# Mutating a nanobody against a Bacillota phage protein

The target is a phage protein from Bacillota, possibly a single domain of it.

Target sequence: MAKTNWNKTLGEVLNQQTQQKVMVSEKTGKEYTTEVVPSLNVLSIGSLEEVDGKFKYAVVDTANDLEYIIKAPNKVELKFGTQLQFKYVRGGVTTNGMGWFAADSVAVVQRNA

Starting nanobody, numbered sequentially: QVQLQESGGGLVQPGGSLRLSCAASGFTFSNYTMSWVRQAPGEGREWVSTISGGGGKTYYADSVKGRFTIARDNVKNTLYLLMDSLKSDDTAVYYCARLKFSGVSRIYWGQGTQVTVSS

The two are predicted to dock like this:
Amino acid sequence: MAKTNWNKTLGEVLNQQTQQKVMVSEKTGKEYTTEVVPSLNVLSIGSLEEVDGKFKYAVVDTANDLEYIIKAPNKVELKFGTQLQFKYVRGGVTTNGMGWFAADSVAVVQRNA
Amino acid sequence: QVQLQESGGGLVQPGGSLRLSCAASGFTFSNYTMSWVRQAPGEGREWVSTISGGGGKTYYADSVKGRFTIARDNVKNTLYLLMDSLKSDDTAVYYCARLKFSGVSRIYWGQGTQVTVSS
């Protein structure tokens, strides 16, 4: 059996401001409202894994001293240290008490010319 | 309790070399990804290099690739950074960091060791 289940809110876990957003379940087609982080800026450690047509990004959130994995539907060009912005990040807790996070999209953060 | 202690920093001329060490205790060292992160005065933290728990995967920032080598000794529970061809831009406090990537986790940091590259 997994360790203690994680039962904090998304905002508490990621130390981020959140909002409510109406989503449509891919499985059932029903509307539901869930807590999301509208925009999340983090650094890539260079790891990118494709799973079931989506992409898992291993990232560090240095402002909050956190590290985690976020899944997004799109692929971006990245390397170790690339700064990424994820939109509408949502998350839950697995049966094993481990967190999961998914975003609507990801983009590379660019400097102005 | 998790402890990370860096050493090996110092003053070195441009083109010189240093070896940094990070002694780890209080956890099963081989189970964790380890990183070197540096911070220059007045700047944000820059992630320099990362190595997987078993040592099989390594990553480097472009700014250090080809000059720095990350390594670990899982018997001695020690992380290393071999720094060659040092430049003034490498001047910073260097921290080791412990990462897990098995959900969401806190990053654990050492106290840091100062590297100064100056002519």

All structures and binding outcomes here come from computation, not experiment.

## Mutant 1: V104Y

Carrying V104Y in CDR3, the binder is predicted to bind better than the starting design. Valine rests against target V13, L66, Y68 and F101. Tyrosine keeps these partners, reaches target L14 and V93, and hydrogen-bonds to the V13 backbone. The ring probably fills this hydrophobic patch more fully. Binder G103 also gains a backbone hydrogen bond with target I69, while some packing elsewhere is lost. This mutant becomes the incumbent.

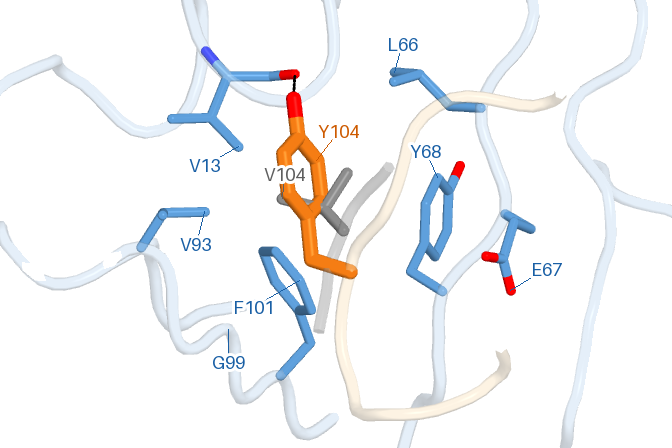
V104Y near target V13, L66, Y68 and F101, with the old side chain gray, the new one orange and target residues blue. These views use one predicted model apiece and draw its polar contacts as dashes; the discussion ignores those that don't recur across predictions.

## Mutant 2: T50M

With T50M in CDR2, the binder's modelled hold on the target tightens. Threonine contacts only target F80, whereas the longer, flexible methionine spans I45 and F80, a plausible match for two nonpolar side chains. Binder W47 also picks up target T62. T50M is kept.

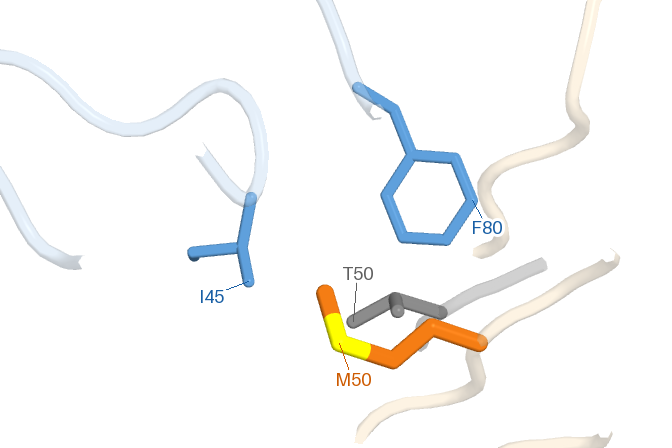
T50M beside target I45 and F80.

## Mutant 3: I107N

I107N in CDR3 makes predicted binding much weaker. Isoleucine lies across target V60, D65, L66 and E67. Asparagine retains only D65, including the backbone hydrogen bond. A polar amide is apparently a poor substitute for the nonpolar packing, and I107 stays.

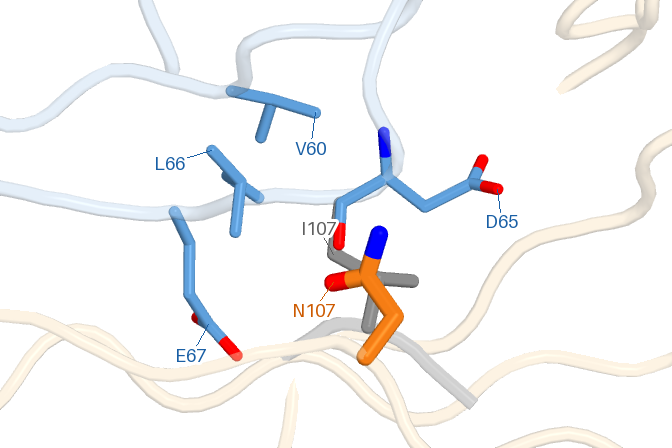
I107N with target V60, D65, L66 and E67.

## Mutant 4: G103D and S105L

Computed binding under G103D and S105L, both in CDR3, is impaired. Aspartate touches target G99 but loses glycine's backbone hydrogen bond with target I69. Leucine reproduces serine's contacts with target E67. The lost bond may matter, but the two mutations cannot be judged separately. Neither is kept.

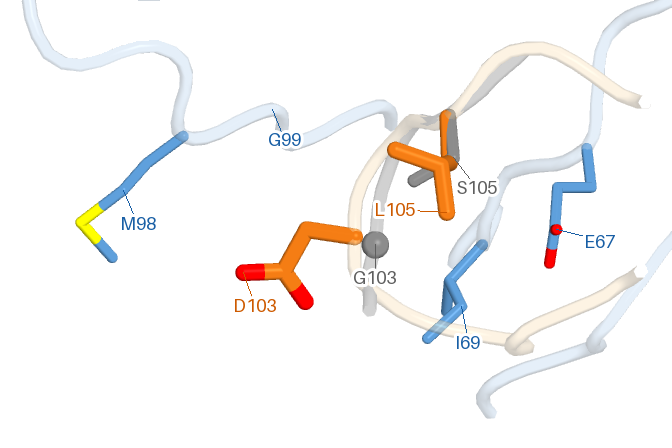
G103D and S105L near target E67, I69, M98 and G99.

## Mutant 5: Y59L

Carrying Y59L in CDR2, the binder is expected to bind much like the incumbent. Both side chains lean on target F80, suggesting that this contact does not need an aromatic ring. The incumbent keeps Y59.

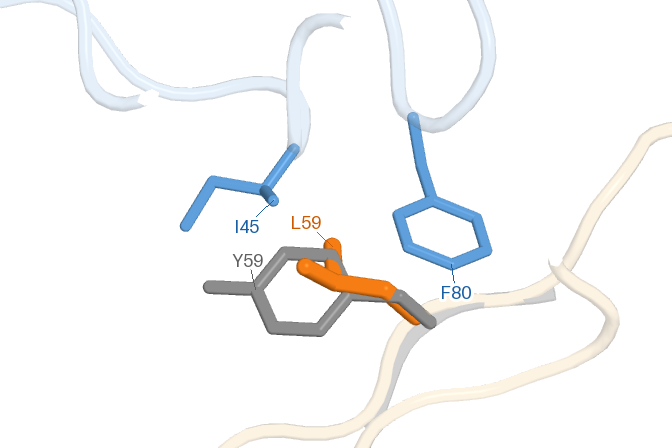
Y59L near target I45 and F80.

## Mutant 6: M50Y

With M50Y, the predicted hold loosens. Tyrosine meets target I45 and F80 just as methionine does, although binder F101 loses target V60. The rigid ring may fit less comfortably than a flexible chain. M50 remains.

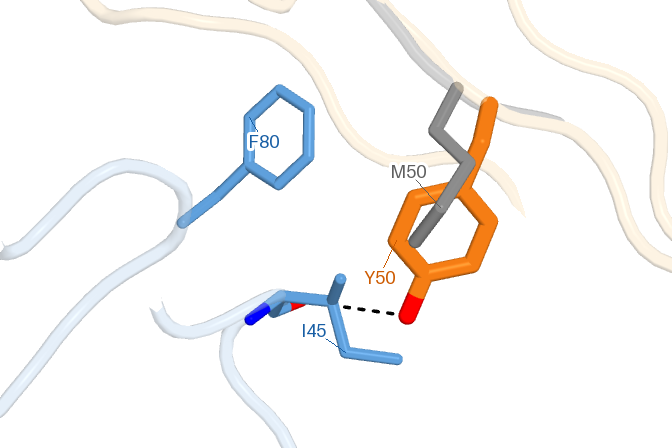
M50Y beside target I45 and F80.

## Mutant 7: Y104N

Y104N makes modelled binding far weaker. Asparagine keeps only target F101, giving up V13, L66, Y68 and V93 along with the hydrogen bond to the V13 backbone. It seems too short and polar for this patch, so Y104 stays.

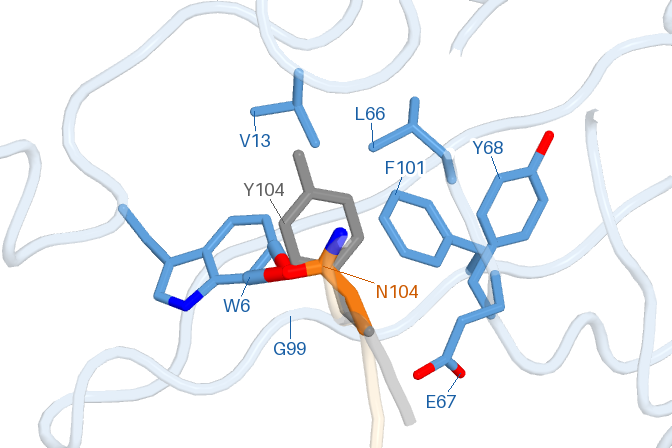
Y104N among target V13, L66, Y68 and F101.

## Mutant 8: I107L

Predicted binding under I107L is impaired. Leucine preserves contact with target V60, D65 and L66, and the backbone bond to D65, but loses E67. Binder W47 also loses its hydrogen bond to target T62. Since the two side chains are isomers, branching probably matters as well as hydrophobicity. I107 is retained.

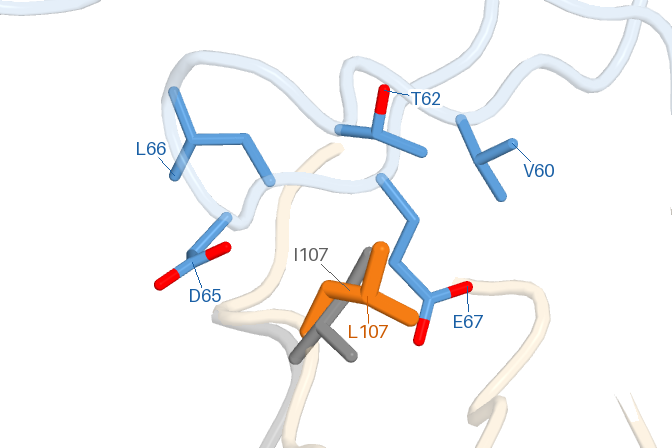
I107L with target V60, T62, D65, L66 and E67.

## Mutant 9: S105H

Carrying S105H in CDR3, the binder is predicted to bind about as well as the incumbent. Either residue sits against target E67 and pairs with its backbone, a bond that needs no particular side chain. The mutation is not adopted.

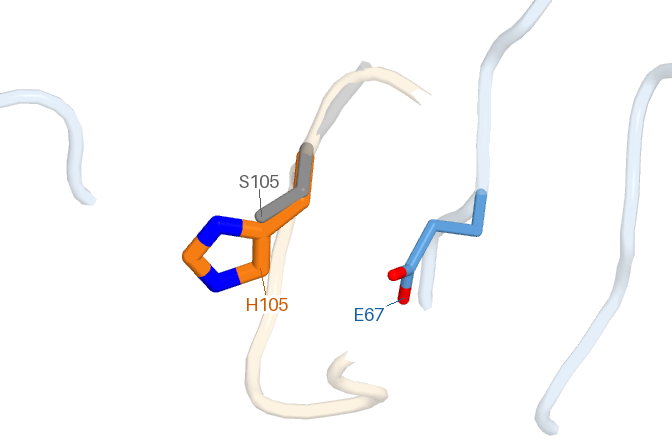
S105H beside target E67.

## Mutant 10: F101H and G103F

With F101H and G103F in CDR3, the computed hold tightens. Histidine keeps target I45 and the backbone hydrogen bond to E67, but sheds packing against A58, V60 and E67. The new F103 retains the backbone bond with target I69 and spreads over target V93, M98, G99, W100 and F101. That added nonpolar surface may outweigh the losses, though this comparison isolates neither mutation. Both enter the incumbent.

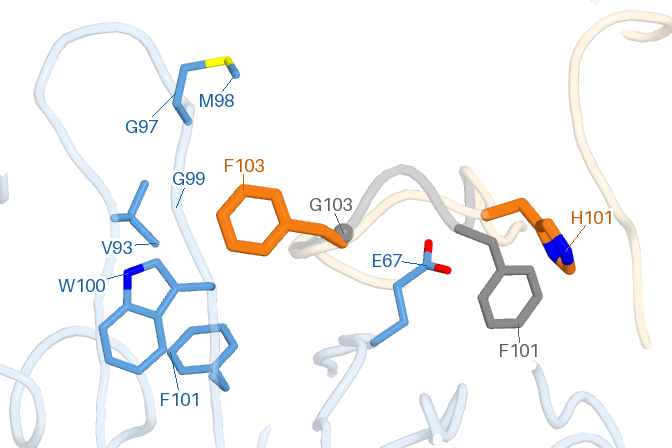
F101H and G103F near target E67, V93, M98, W100 and F101.

## Mutant 11: Y104V

Modelled binding under the reversion Y104V is impaired. Valine reaches only target Y68 and F101, losing V13, L66, V93 and the hydrogen bond. This supports the idea that tyrosine's reach is useful here, and Y104 stays.

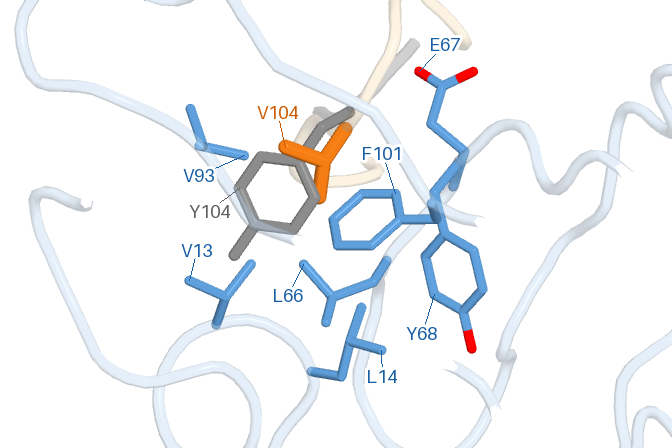
Y104V among target V13, L66, Y68, V93 and F101.

## Mutant 12: S105R

S105R makes predicted binding weaker. Arginine shows the same packing and backbone bond with target E67 as serine, and no salt bridge appears despite the opposite charges. The contacts do not explain the decline. S105 remains.

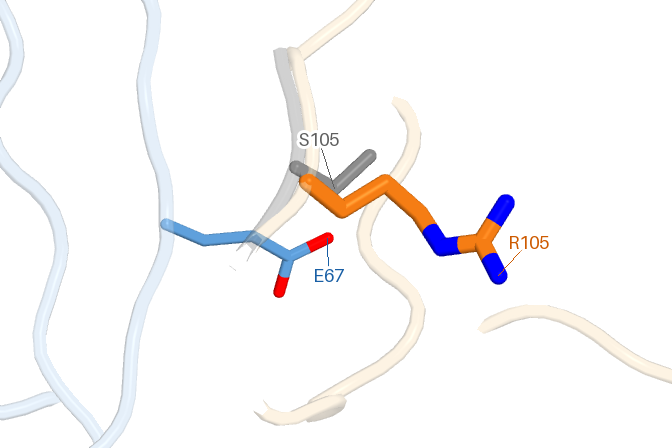
S105R beside target E67.

## Mutant 13: F103G and Y104V

Carrying F103G and Y104V, the binder is expected to bind far worse than the incumbent. Glycine loses the bond with target I69 and the ring's packing, merely grazing target E67, Y68 and I69. Valine again holds only target Y68 and F101. The drop exceeds that of Y104V alone, suggesting that F103 contributes in this setting. Both reversions are discarded.

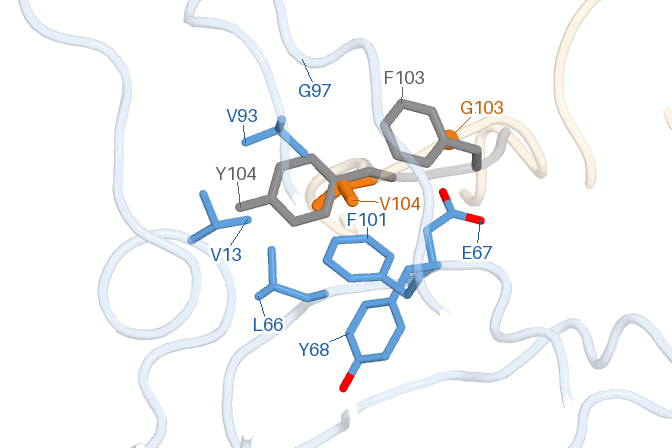
F103G and Y104V near target V13, L66, Y68, V93 and F101.

## Mutant 14: L99V

With L99V in CDR3, the modelled hold loosens sharply. Leucine rests on target E67, which the shorter valine scarcely reaches. In the binder framework, W47 loses its hydrogen bond to target T62, and W109 shifts its packing from target T62 to D65. Leucine may therefore help position its neighbours as well as touch the target. L99 is kept.

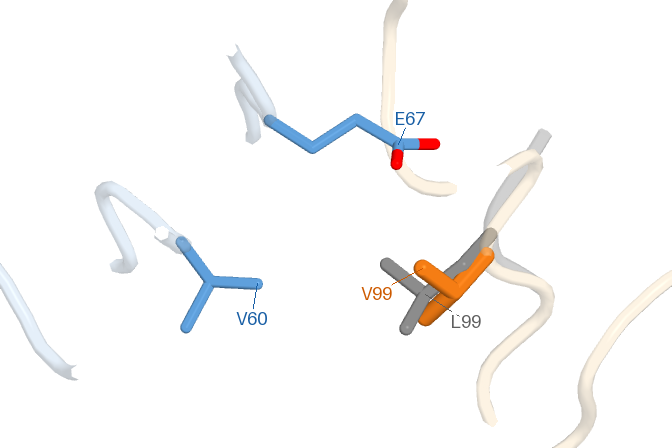
L99V near target V60 and E67.

## Mutant 15: F103L

F103L makes computed binding weaker. Leucine keeps the backbone bond and contacts target I69, M98 and G99, but misses target V93, W100 and F101. A broad ring seems to cover this strand surface better than a branched chain. F103 stays.

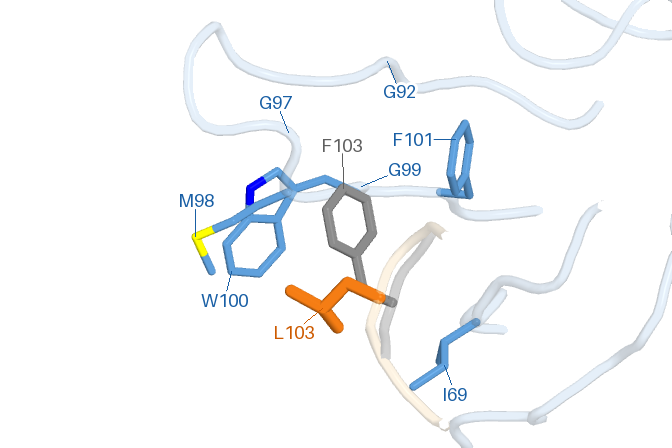
F103L with target I69, M98, G99, W100 and F101.

## Mutant 16: S35H

Predicted binding under S35H in CDR1 is severely impaired. Both residues have only marginal contact with target F80. However, binder M50 loses target I45, and binder W47 loses its hydrogen bond to target T62. The bulkier histidine may crowd these neighbours, and it is not adopted.

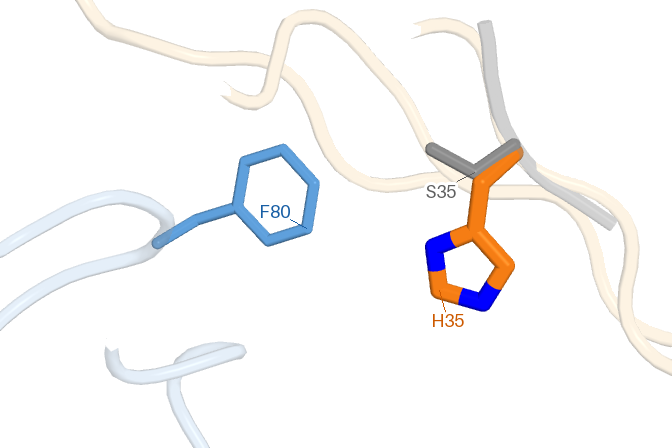
S35H near target F80.

## Mutant 17: F103G and S105H

Carrying F103G and S105H, the binder is predicted to bind much like the incumbent. Glycine again gives up the ring's packing and the bond with target I69, while histidine keeps serine's contacts with target E67. A new hydrogen bond from binder H101 to target S47 may compensate, but the contacts do not fully explain the tie. F103 appears dispensable in some combinations. The incumbent stands.

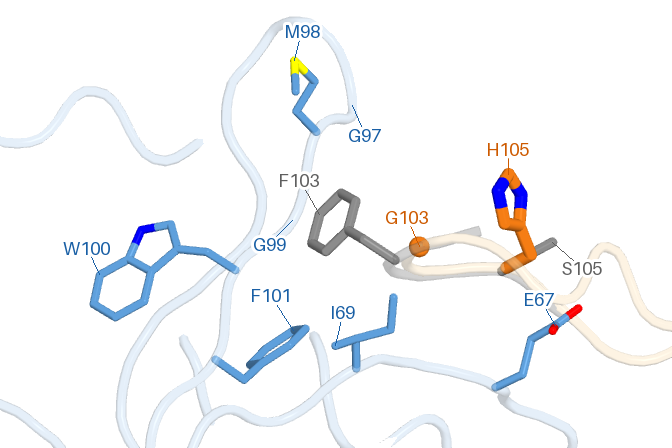
F103G and S105H near target E67, I69, M98, W100 and F101.

## The resulting design

The best design carries T50M, F101H, G103F and V104Y. It is predicted to bind far better than the starting nanobody, and its interface is modelled with confidence.

Final sequence: QVQLQESGGGLVQPGGSLRLSCAASGFTFSNYTMSWVRQAPGEGREWVSMISGGGGKTYYADSVKGRFTIARDNVKNTLYLLMDSLKSDDTAVYYCARLKHSFYSRIYWGQGTQVTVSS

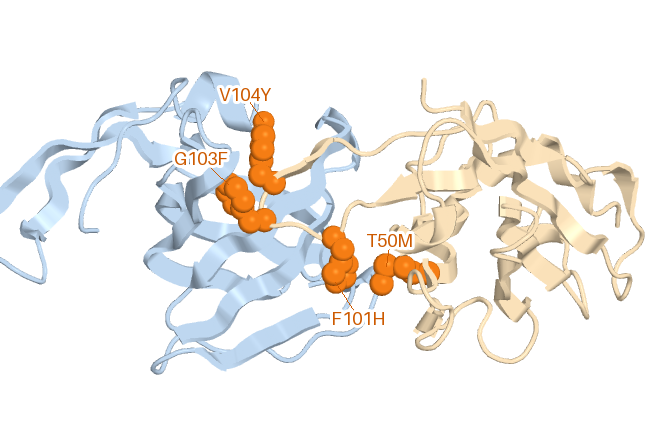
The final complex, with the target pale blue, the binder pale orange and side chains that differ from the start as orange spheres.

## What this target wants

The predictions favor a CDR3 that pairs its backbone with target D65, E67 and I69 while covering the nearby nonpolar surface. At binder position 104, tyrosine beats valine and asparagine, bridging the patch around target Y68 and the V13 backbone. Binder position 107 prefers isoleucine, and 99 prefers leucine to valine. At 103, phenylalanine beats leucine, although glycine keeps pace when accompanied by S105H. Binder H101 arrives together with F103, so its own value is unknown.

Outside CDR3, the models favor flexible methionine at binder position 50, against target I45 and F80, and accept tyrosine or leucine at 59. The binder framework also takes part, though these residues are untested: R45, W47 and W109 gather around target T62, and D62 forms a salt bridge with target K79.

In the binder, the predictions argue against asparagine at 104 or 107, tyrosine at 50, arginine at 105 and histidine in place of the small S35. Even conservative swaps at 99 and 107 carry a predicted cost, so side-chain shape deserves as much attention as hydrophobicity.